Side-chain swaps in a nanobody against a DUF222 domain-containing protein

The target is a DUF222 domain-containing protein from Micromonosporaceae.

Target sequence: MTYLRGEALMPANVLHQPRVAFDAARTLVDVCAADDIFAWYGDQLAAVLGPSYQRDLLATRTELTRSQRVDIRNIETGKWRVKLEDVLRTRADIAERLHHLTQSATTRLARE

Starting nanobody, numbered sequentially along the chain: EVQLVESGGGLVQAGGSLRLSCVASGILVSNSVLAWYRQPPGNERDWVATIYRSITLYADSVKGRFTVSRDNAKNTLYLQMNSLEPEDTATYYCWDQNRKIWGQGTLVTVSS

Structure prediction before any mutation:
Amino acid sequence: MTYLRGEALMPANVLHQPRVAFDAARTLVDVCAADDIFAWYGDQLAAVLGPSYQRDLLATRTELTRSQRVDIRNIETGKWRVKLEDVLRTRADIAERLHHLTQSATTRLARE
Amino acid sequence: EVQLVESGGGLVQAGGSLRLSCVASGILVSNSVLAWYRQPPGNERDWVATIYRSITLYADSVKGRFTVSRDNAKNTLYLQMNSLEPEDTATYYCWDQNRKIWGQGTLVTVSS
């Protein structure tokens, strides 16, 4: 599957981690506004990343609801993007699971 | 029809305690993201606490003094307020984040 040609070879199914983090962060913020999938997404996020991430998700939803800043969605997306990039840097094995969760969440959001 | 009915407000001396109740109908408190807000006289509503499942979040101004909880069997949300200060004087509102519905409020007055 993987062939060397000098330094690095990317398998056809290797995910681009910064893109995985960015897509997940953007989708996560959208999920905070979708009452019918919030509970499911929170449980899945905890299963992939750990229970502290479900607490962080609720904190983001609370900030999105209470904040008067016009850029609060961008702020929360940026915070999550950094958080997810950091975790993927040390736990690259979960990138595929996070990507699949993001795709599942996107599908559920579109049905609304 | 969804309704939230707060009770338990009153006059209390500084340093005292009070427990507020919010009885819900038309929703299940176990499945909802619920919050307490307060509106000091002549001011805007301020976020106090959020509860969802086993996760609780608090405004910095009330951490360590206030505890949000619920009783699923009575479909009731509680706010236990300890070490009350005159600055806690406000009308306290229960809020259903999912349905964007407010209760009527209950007045808490803390005298020095």

All structures and binding outcomes here are computed predictions, not measurements.

The first candidate combines Y52P and L57Y in CDR2. Binder Tyr52 rests on target Phe38 and Leu58, and binder Leu57 on target Arg55, Leu58 and Ala59. With these swaps, the binder is predicted to hold the target much less firmly than the starting design, which remains the reference. No reliable binding mode emerges. Proline removes an aromatic ring and constrains the backbone, while tyrosine adds bulk at 57, and either could be responsible.

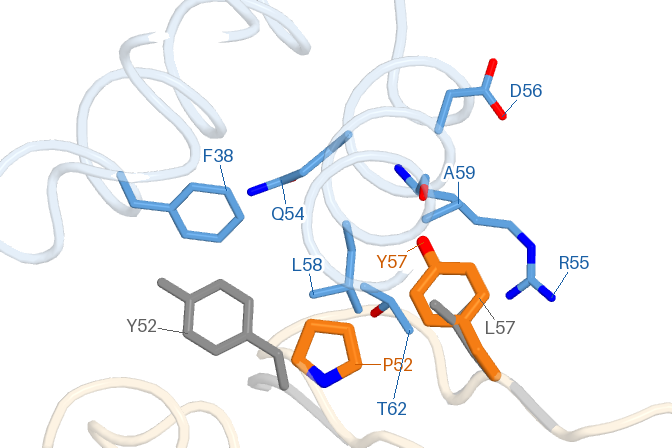
Y52P and L57Y overlaid on the earlier pose near target Phe38, Arg55, Leu58 and Ala59, with old side chains gray, new ones orange and target residues blue. In every panel, a dashed line is a polar contact in that particular model; the text follows the consensus of the predictions, so the two can differ.

Y52W changes only the binder tyrosine lying on target Phe38 and Leu58. When it is introduced into the reference, predicted binding improves greatly. Trp52 keeps both partners and also reaches target Ala39 and Gln54, so the larger ring probably covers this mostly nonpolar patch more fully. Elsewhere, binder Lys100 gains a salt bridge to target Asp35, and binder Gln97 loses its hydrogen bond to target Arg61. This candidate becomes the reference.

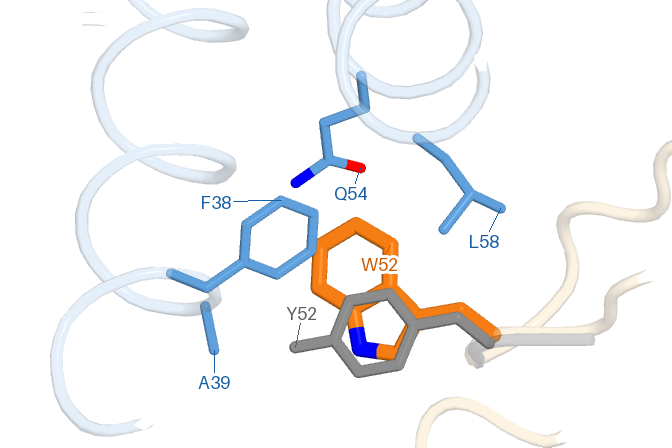
Y52W beside target Phe38, Ala39, Gln54 and Leu58.

T50K replaces a small CDR2 threonine that touches target Leu58. What it produces is far weaker predicted binding, and the swap is dropped. The complex has no dependable pose to inspect, but a long, positive side chain plausibly fits badly against a leucine and close to target Arg61.

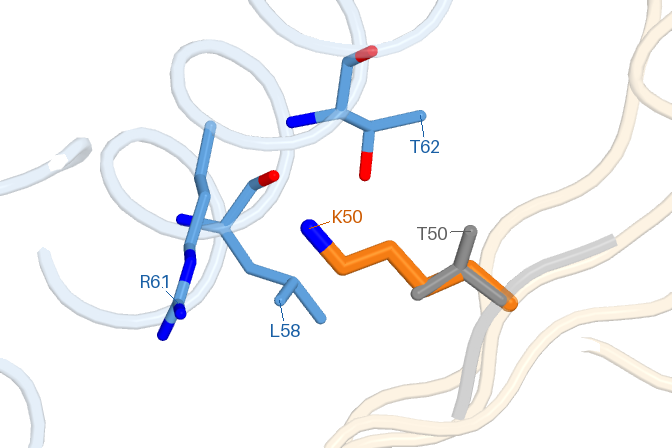
T50K superimposed on the earlier pose, with target Leu58, Arg61 and Thr62.

Next come R53I and L57F in CDR2. Binder Arg53 forms a salt bridge with target Asp43, and binder Leu57 lies against target Arg55, Leu58 and Ala59. If both are introduced, the computed verdict is severe impairment, so the reference stands. The binder's placement becomes uncertain. Isoleucine cannot pair with aspartate, and a rigid phenyl ring may not fit where leucine does, but the two effects cannot be separated.

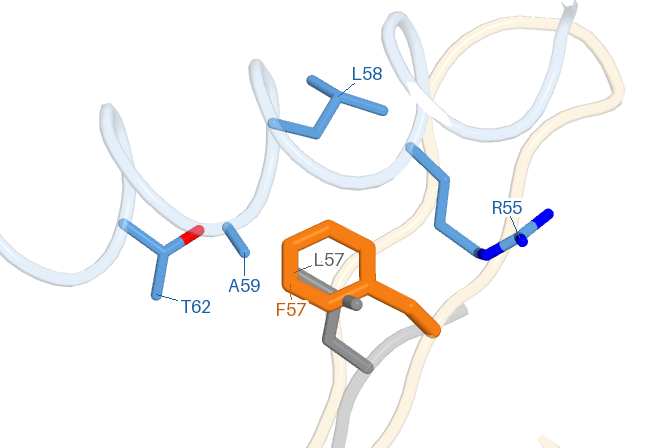
L57F among target Arg55, Leu58, Ala59 and Thr62.

V29S alters a CDR1 valine that has no lasting contact with the target. Carrying it, the binder is improved in predicted binding relative to the reference. Ser29 makes no steady contact either. Nearby, binder Asn31 now touches target Ala39 and binder Val33 touches target Arg61, while binder Asn98 loses a hydrogen bond to that arginine. The loop may settle differently, though no direct contact explains the gain. Ser29 joins Trp52 in the reference.

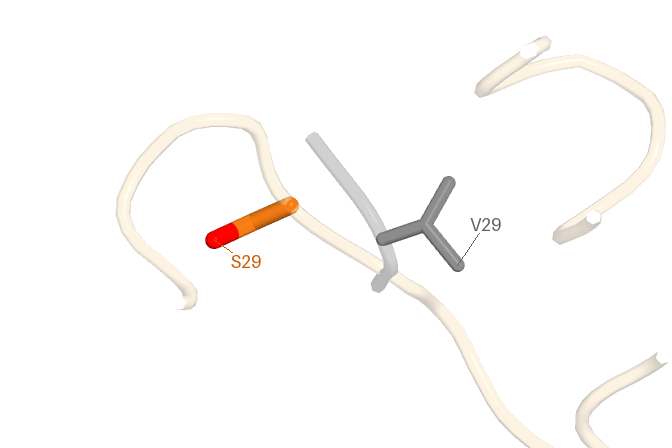
V29S with the old binder laid onto the new pose, and no target residue near enough to draw.

T50I and T56I replace CDR2 threonines, the first touching target Leu58 and the second making a backbone hydrogen bond with target Arg55. With this pair, the modelled binder grips the target far less firmly, and neither swap is kept. Ile50 touches target Leu58 and Thr62, the backbone bond survives, and binder Asp46 gains a salt bridge to target Arg66. These contacts do not account for the decline.

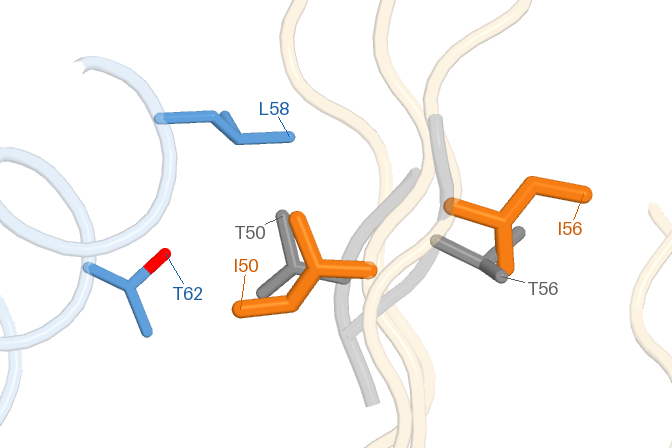
T50I and T56I with target Leu58 and Thr62.

I55R and Q97R follow. Binder Ile55, in CDR2, lies on target Gln54, Arg55 and Leu58. Binder Gln97, in CDR3, sits against target Arg61 and Thr65 and hydrogen-bonds to the threonine. When both enter the reference, predicted binding declines steeply, and they are discarded. No trustworthy pose is found. Each swap puts a positive charge beside a target arginine, so repulsion at either site is a reasonable guess.

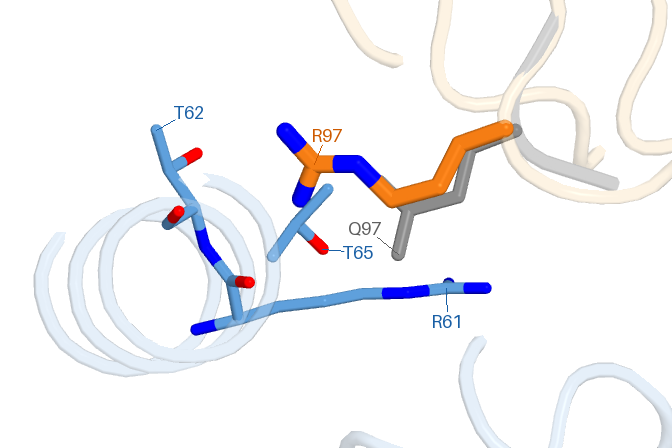
Q97R placed on the earlier pose, beside target Arg61, Thr62 and Thr65.

V33L lengthens a CDR1 side chain that touches target Phe38, Leu58 and Arg61. The result is essentially unaltered predicted binding, and the reference keeps valine. Leu33 retains target Leu58 and Arg61 but leaves Phe38. Binder Tyr37 gains contact with target Arg66, while binder Asn31 and Gln97 lose their packing on target Ala39 and Arg61, respectively. The gains and losses appear to cancel.

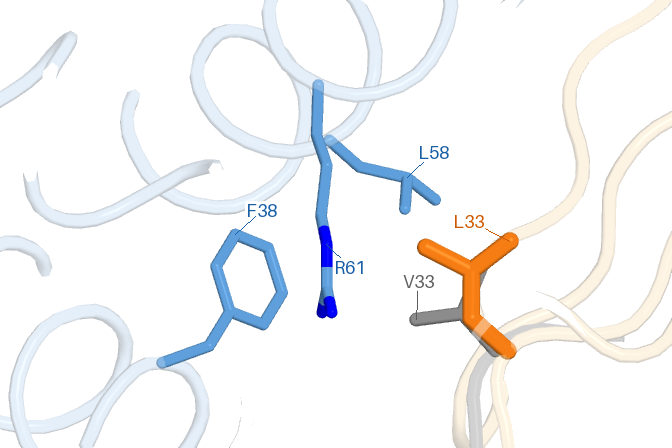
V33L near target Phe38, Leu58 and Arg61.

R53H exchanges the binder arginine that pairs with target Asp43. If it is introduced, the predicted verdict is a large impairment, and Arg53 stays. His53 has no consistent target contact. Histidine is shorter and mostly uncharged at neutral pH, so the lost salt bridge is the likely cause. That loss could also have contributed in the candidate containing R53I.

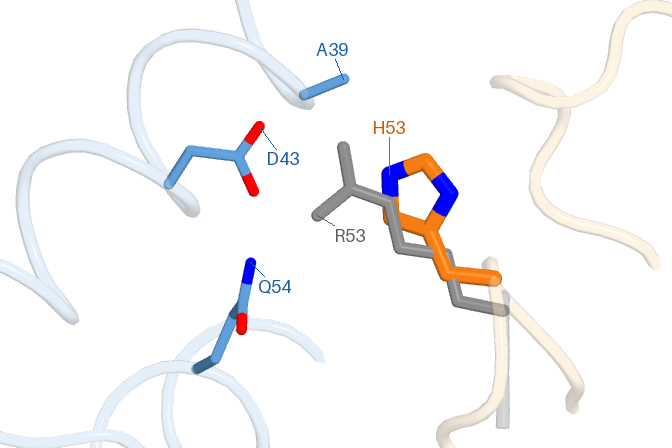
R53H with target Ala39, Asp43 and Gln54.

W52D replaces the binder tryptophan spanning target Phe38, Ala39, Gln54 and Leu58. Carrying it, the binder is greatly impaired in predicted binding, and the swap is set aside. Asp52 reaches only target Leu58. A small, charged group probably leaves much of the patch uncovered and is costly to bury there.

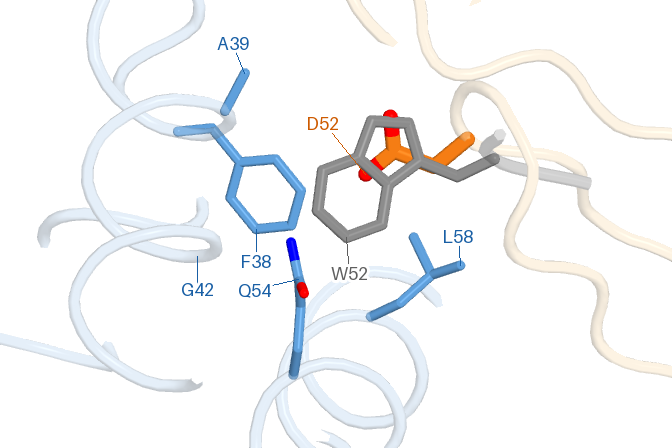
W52D facing target Phe38, Ala39, Gln54 and Leu58.

T50Y and T56E revisit binder Thr50, on target Leu58, and binder Thr56, whose backbone bonds to target Arg55. With these swaps, the binder is expected to hold the target much less firmly, leaving the reference as it is. The backbone bond persists, but Tyr50 touches target Thr62 instead of Leu58. Binder Trp47 loses target Thr62, and binder Val33 loses target Phe38. New polar contacts to target Arg61 and Arg66 evidently do not compensate. Crowding at 50 would fit all three larger residues tried there, although only lysine is tested alone.

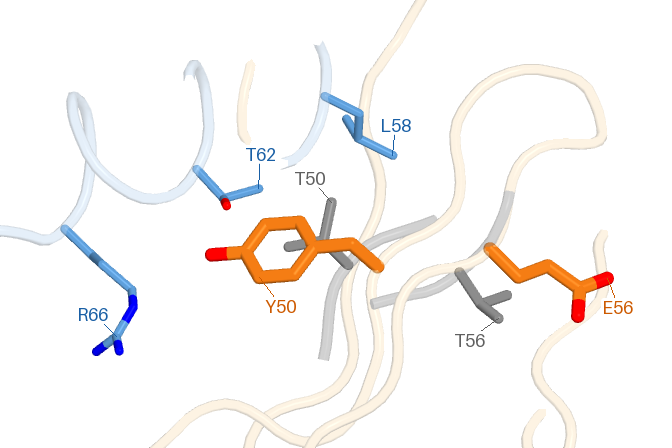
T50Y and T56E near target Leu58, Thr62 and Arg66.

L57F now comes with N98D. Binder Leu57 contacts target Arg55, Leu58 and Ala59, while Asn98 in CDR3 only grazes target Asp35 and Arg61. When the pair is introduced, modelled binding falls sharply, and it is not carried forward. Phe57 keeps only target Ala59. Asp98 forms a salt bridge with target Arg61 but also approaches the like-charged target Asp35. Lost packing, repulsion or both could explain the fall.

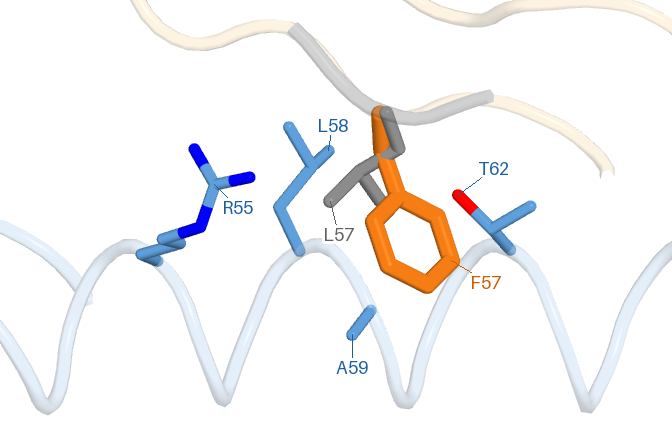
L57F shown against target Arg55, Leu58, Ala59 and Thr62.

V33L is paired with Q97E. Binder Val33 touches target Phe38, Leu58 and Arg61, and binder Gln97 lies along target Arg61 and Thr65, hydrogen-bonding to the latter. Together the swaps produce tighter predicted binding, and both enter the reference. Glu97 preserves the glutamine's contacts and adds a salt bridge to target Arg61. Leu33 again gives up target Phe38, binder Tyr37 meets target Arg66, and binder Lys100 loses its bridge to target Asp35. Since V33L alone makes little difference on the same reference, the gain probably comes from placing an acid beside the arginine.

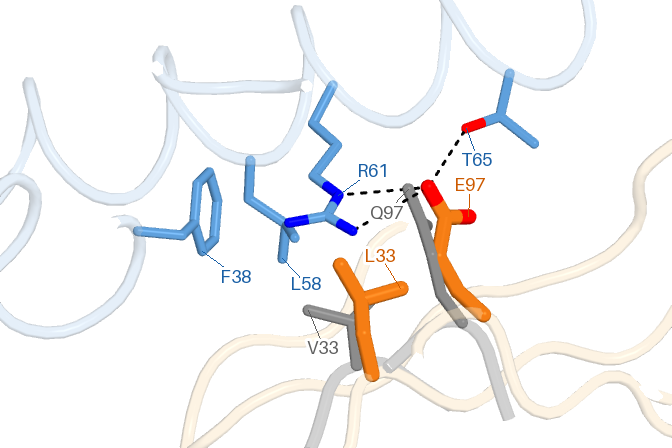
V33L and Q97E with target Phe38, Leu58, Arg61 and Thr65.

E97D shortens the binder acid that packs against and bonds to target Arg61 and Thr65. If it is introduced, the computed verdict is no real change, and Glu97 is retained. Asp97 loses the packing but keeps the salt bridge and hydrogen bond, while binder Asn98 settles against target Asp35. Charge seems to matter more than length here.

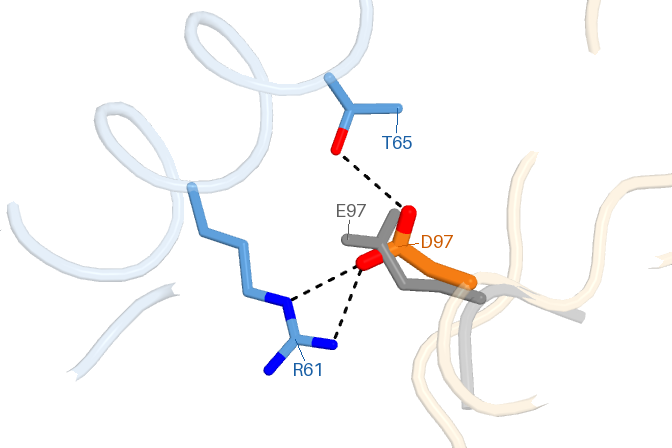
E97D beside target Arg61 and Thr65.

L57H and N98S replace the binder leucine on target Arg55, Leu58 and Ala59 and the binder asparagine brushing target Asp35 and Arg61. Carrying both, the binder is heavily impaired in predicted binding, so the reference is unchanged. His57 touches only target Ala59, Ser98 scarcely meets target Asp35, and binder Glu97 loses its packing on target Arg61. The loss at 57 resembles that with phenylalanine and is the likelier cause, though it is not isolated.

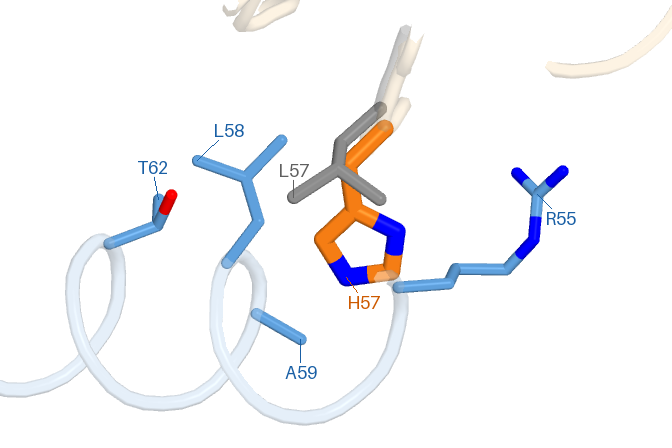
L57H next to target Arg55, Leu58, Ala59 and Thr62.

L57Q and E97H change that same binder leucine, on target Arg55, Leu58 and Ala59, and the binder glutamate bonded to target Arg61 and Thr65. With them, the predicted hold on the target is far looser, and both are dropped. Gln57 still touches target Leu58 and Ala59 and hydrogen-bonds to the backbone of target Arg55. His97 hydrogen-bonds to target Arg61, but the salt bridge and the contact with target Thr65 are gone. Greater polarity at 57 and lost charge at 97 are both plausible costs.

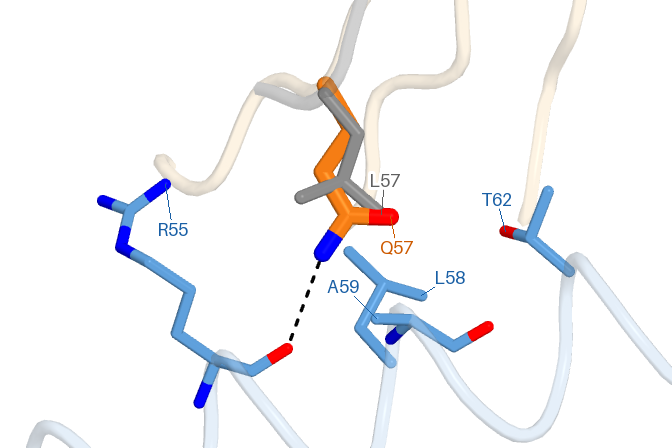
L57Q alongside target Arg55, Leu58, Ala59 and Thr62.

L33N puts a polar residue where the binder's leucine meets target Leu58 and Arg61. When it is introduced, predicted binding holds about steady, and Leu33 remains. Asn33 makes only glancing contact with either partner. Binder Trp95 gains contact with target Thr65, while binder Glu97 loses its salt bridge to target Arg61. Position 33 appears tolerant, and that bridge may not be the whole reason an acid suits 97.

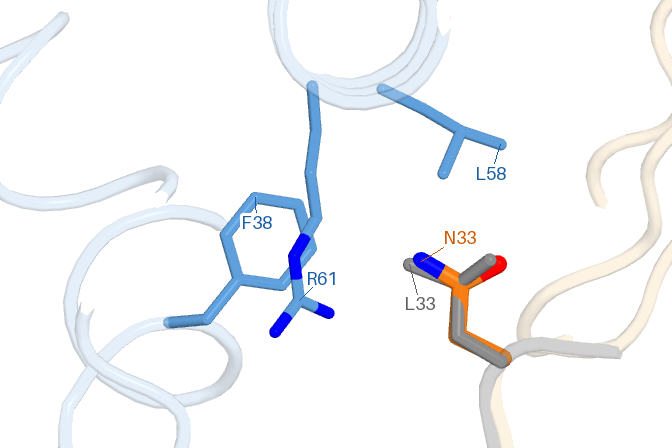
L33N with target Phe38, Leu58 and Arg61.

W52L substitutes leucine for the binder tryptophan covering target Phe38, Ala39, Gln54 and Leu58. What it produces is much weaker predicted binding, so Trp52 stays. Leu52 keeps only target Phe38 and Leu58, and binder Tyr37 and Glu97 lose their packing on target Arg66 and Arg61, respectively. Nonpolar character alone seems insufficient without the breadth of the tryptophan ring.

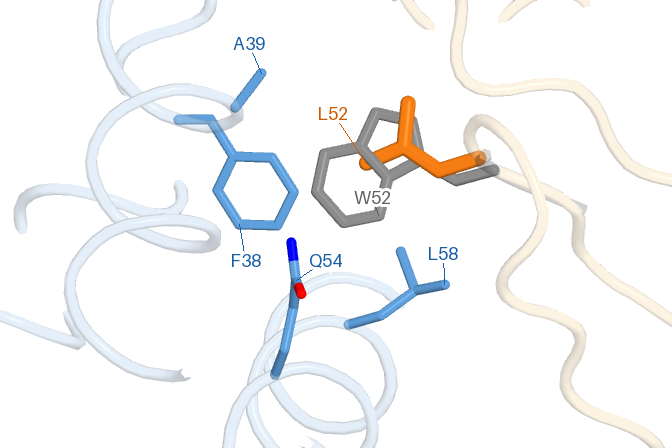
W52L near target Phe38, Ala39, Gln54 and Leu58.

The best design overall carries V29S, V33L, Y52W and Q97E. It is predicted to bind far better than the starting nanobody, with a confidently modelled interface.

Final sequence: EVQLVESGGGLVQAGGSLRLSCVASGILSSNSLLAWYRQPPGNERDWVATIWRSITLYADSVKGRFTVSRDNAKNTLYLQMNSLEPEDTATYYCWDENRKIWGQGTLVTVSS

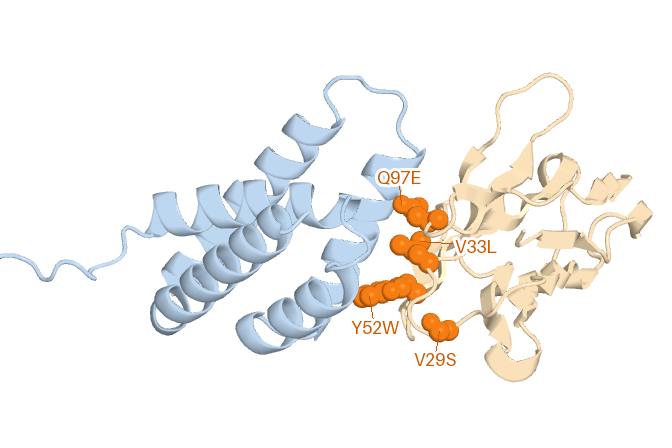
The whole final complex, with the target pale blue, the binder pale orange and side chains that differ from the start as orange spheres.

The predictions favor a binder whose CDR2 covers the helical surface around target Leu58. That means a broad aromatic at binder position 52, with tryptophan the best tried, and arginine at 53 to reach target Asp43. They also favor keeping the small Thr50 and the aliphatic Ile55 and Leu57, although 55 and 57 are changed only in pairs. In CDR3, either glutamate or aspartate at 97 suits target Arg61 and Thr65. Binder framework residues Tyr37, Glu44 and Trp47 complete the interface at target Thr62, Arg66 and Gln68, but are untested. Serine is favored over valine at 29, apparently indirectly, and 33 accepts valine, leucine or asparagine. The predictions argue against smaller residues at 52, losing the charge at 53, bulk at 50, rings or polar groups at 57, and new positive charges facing the target's arginines.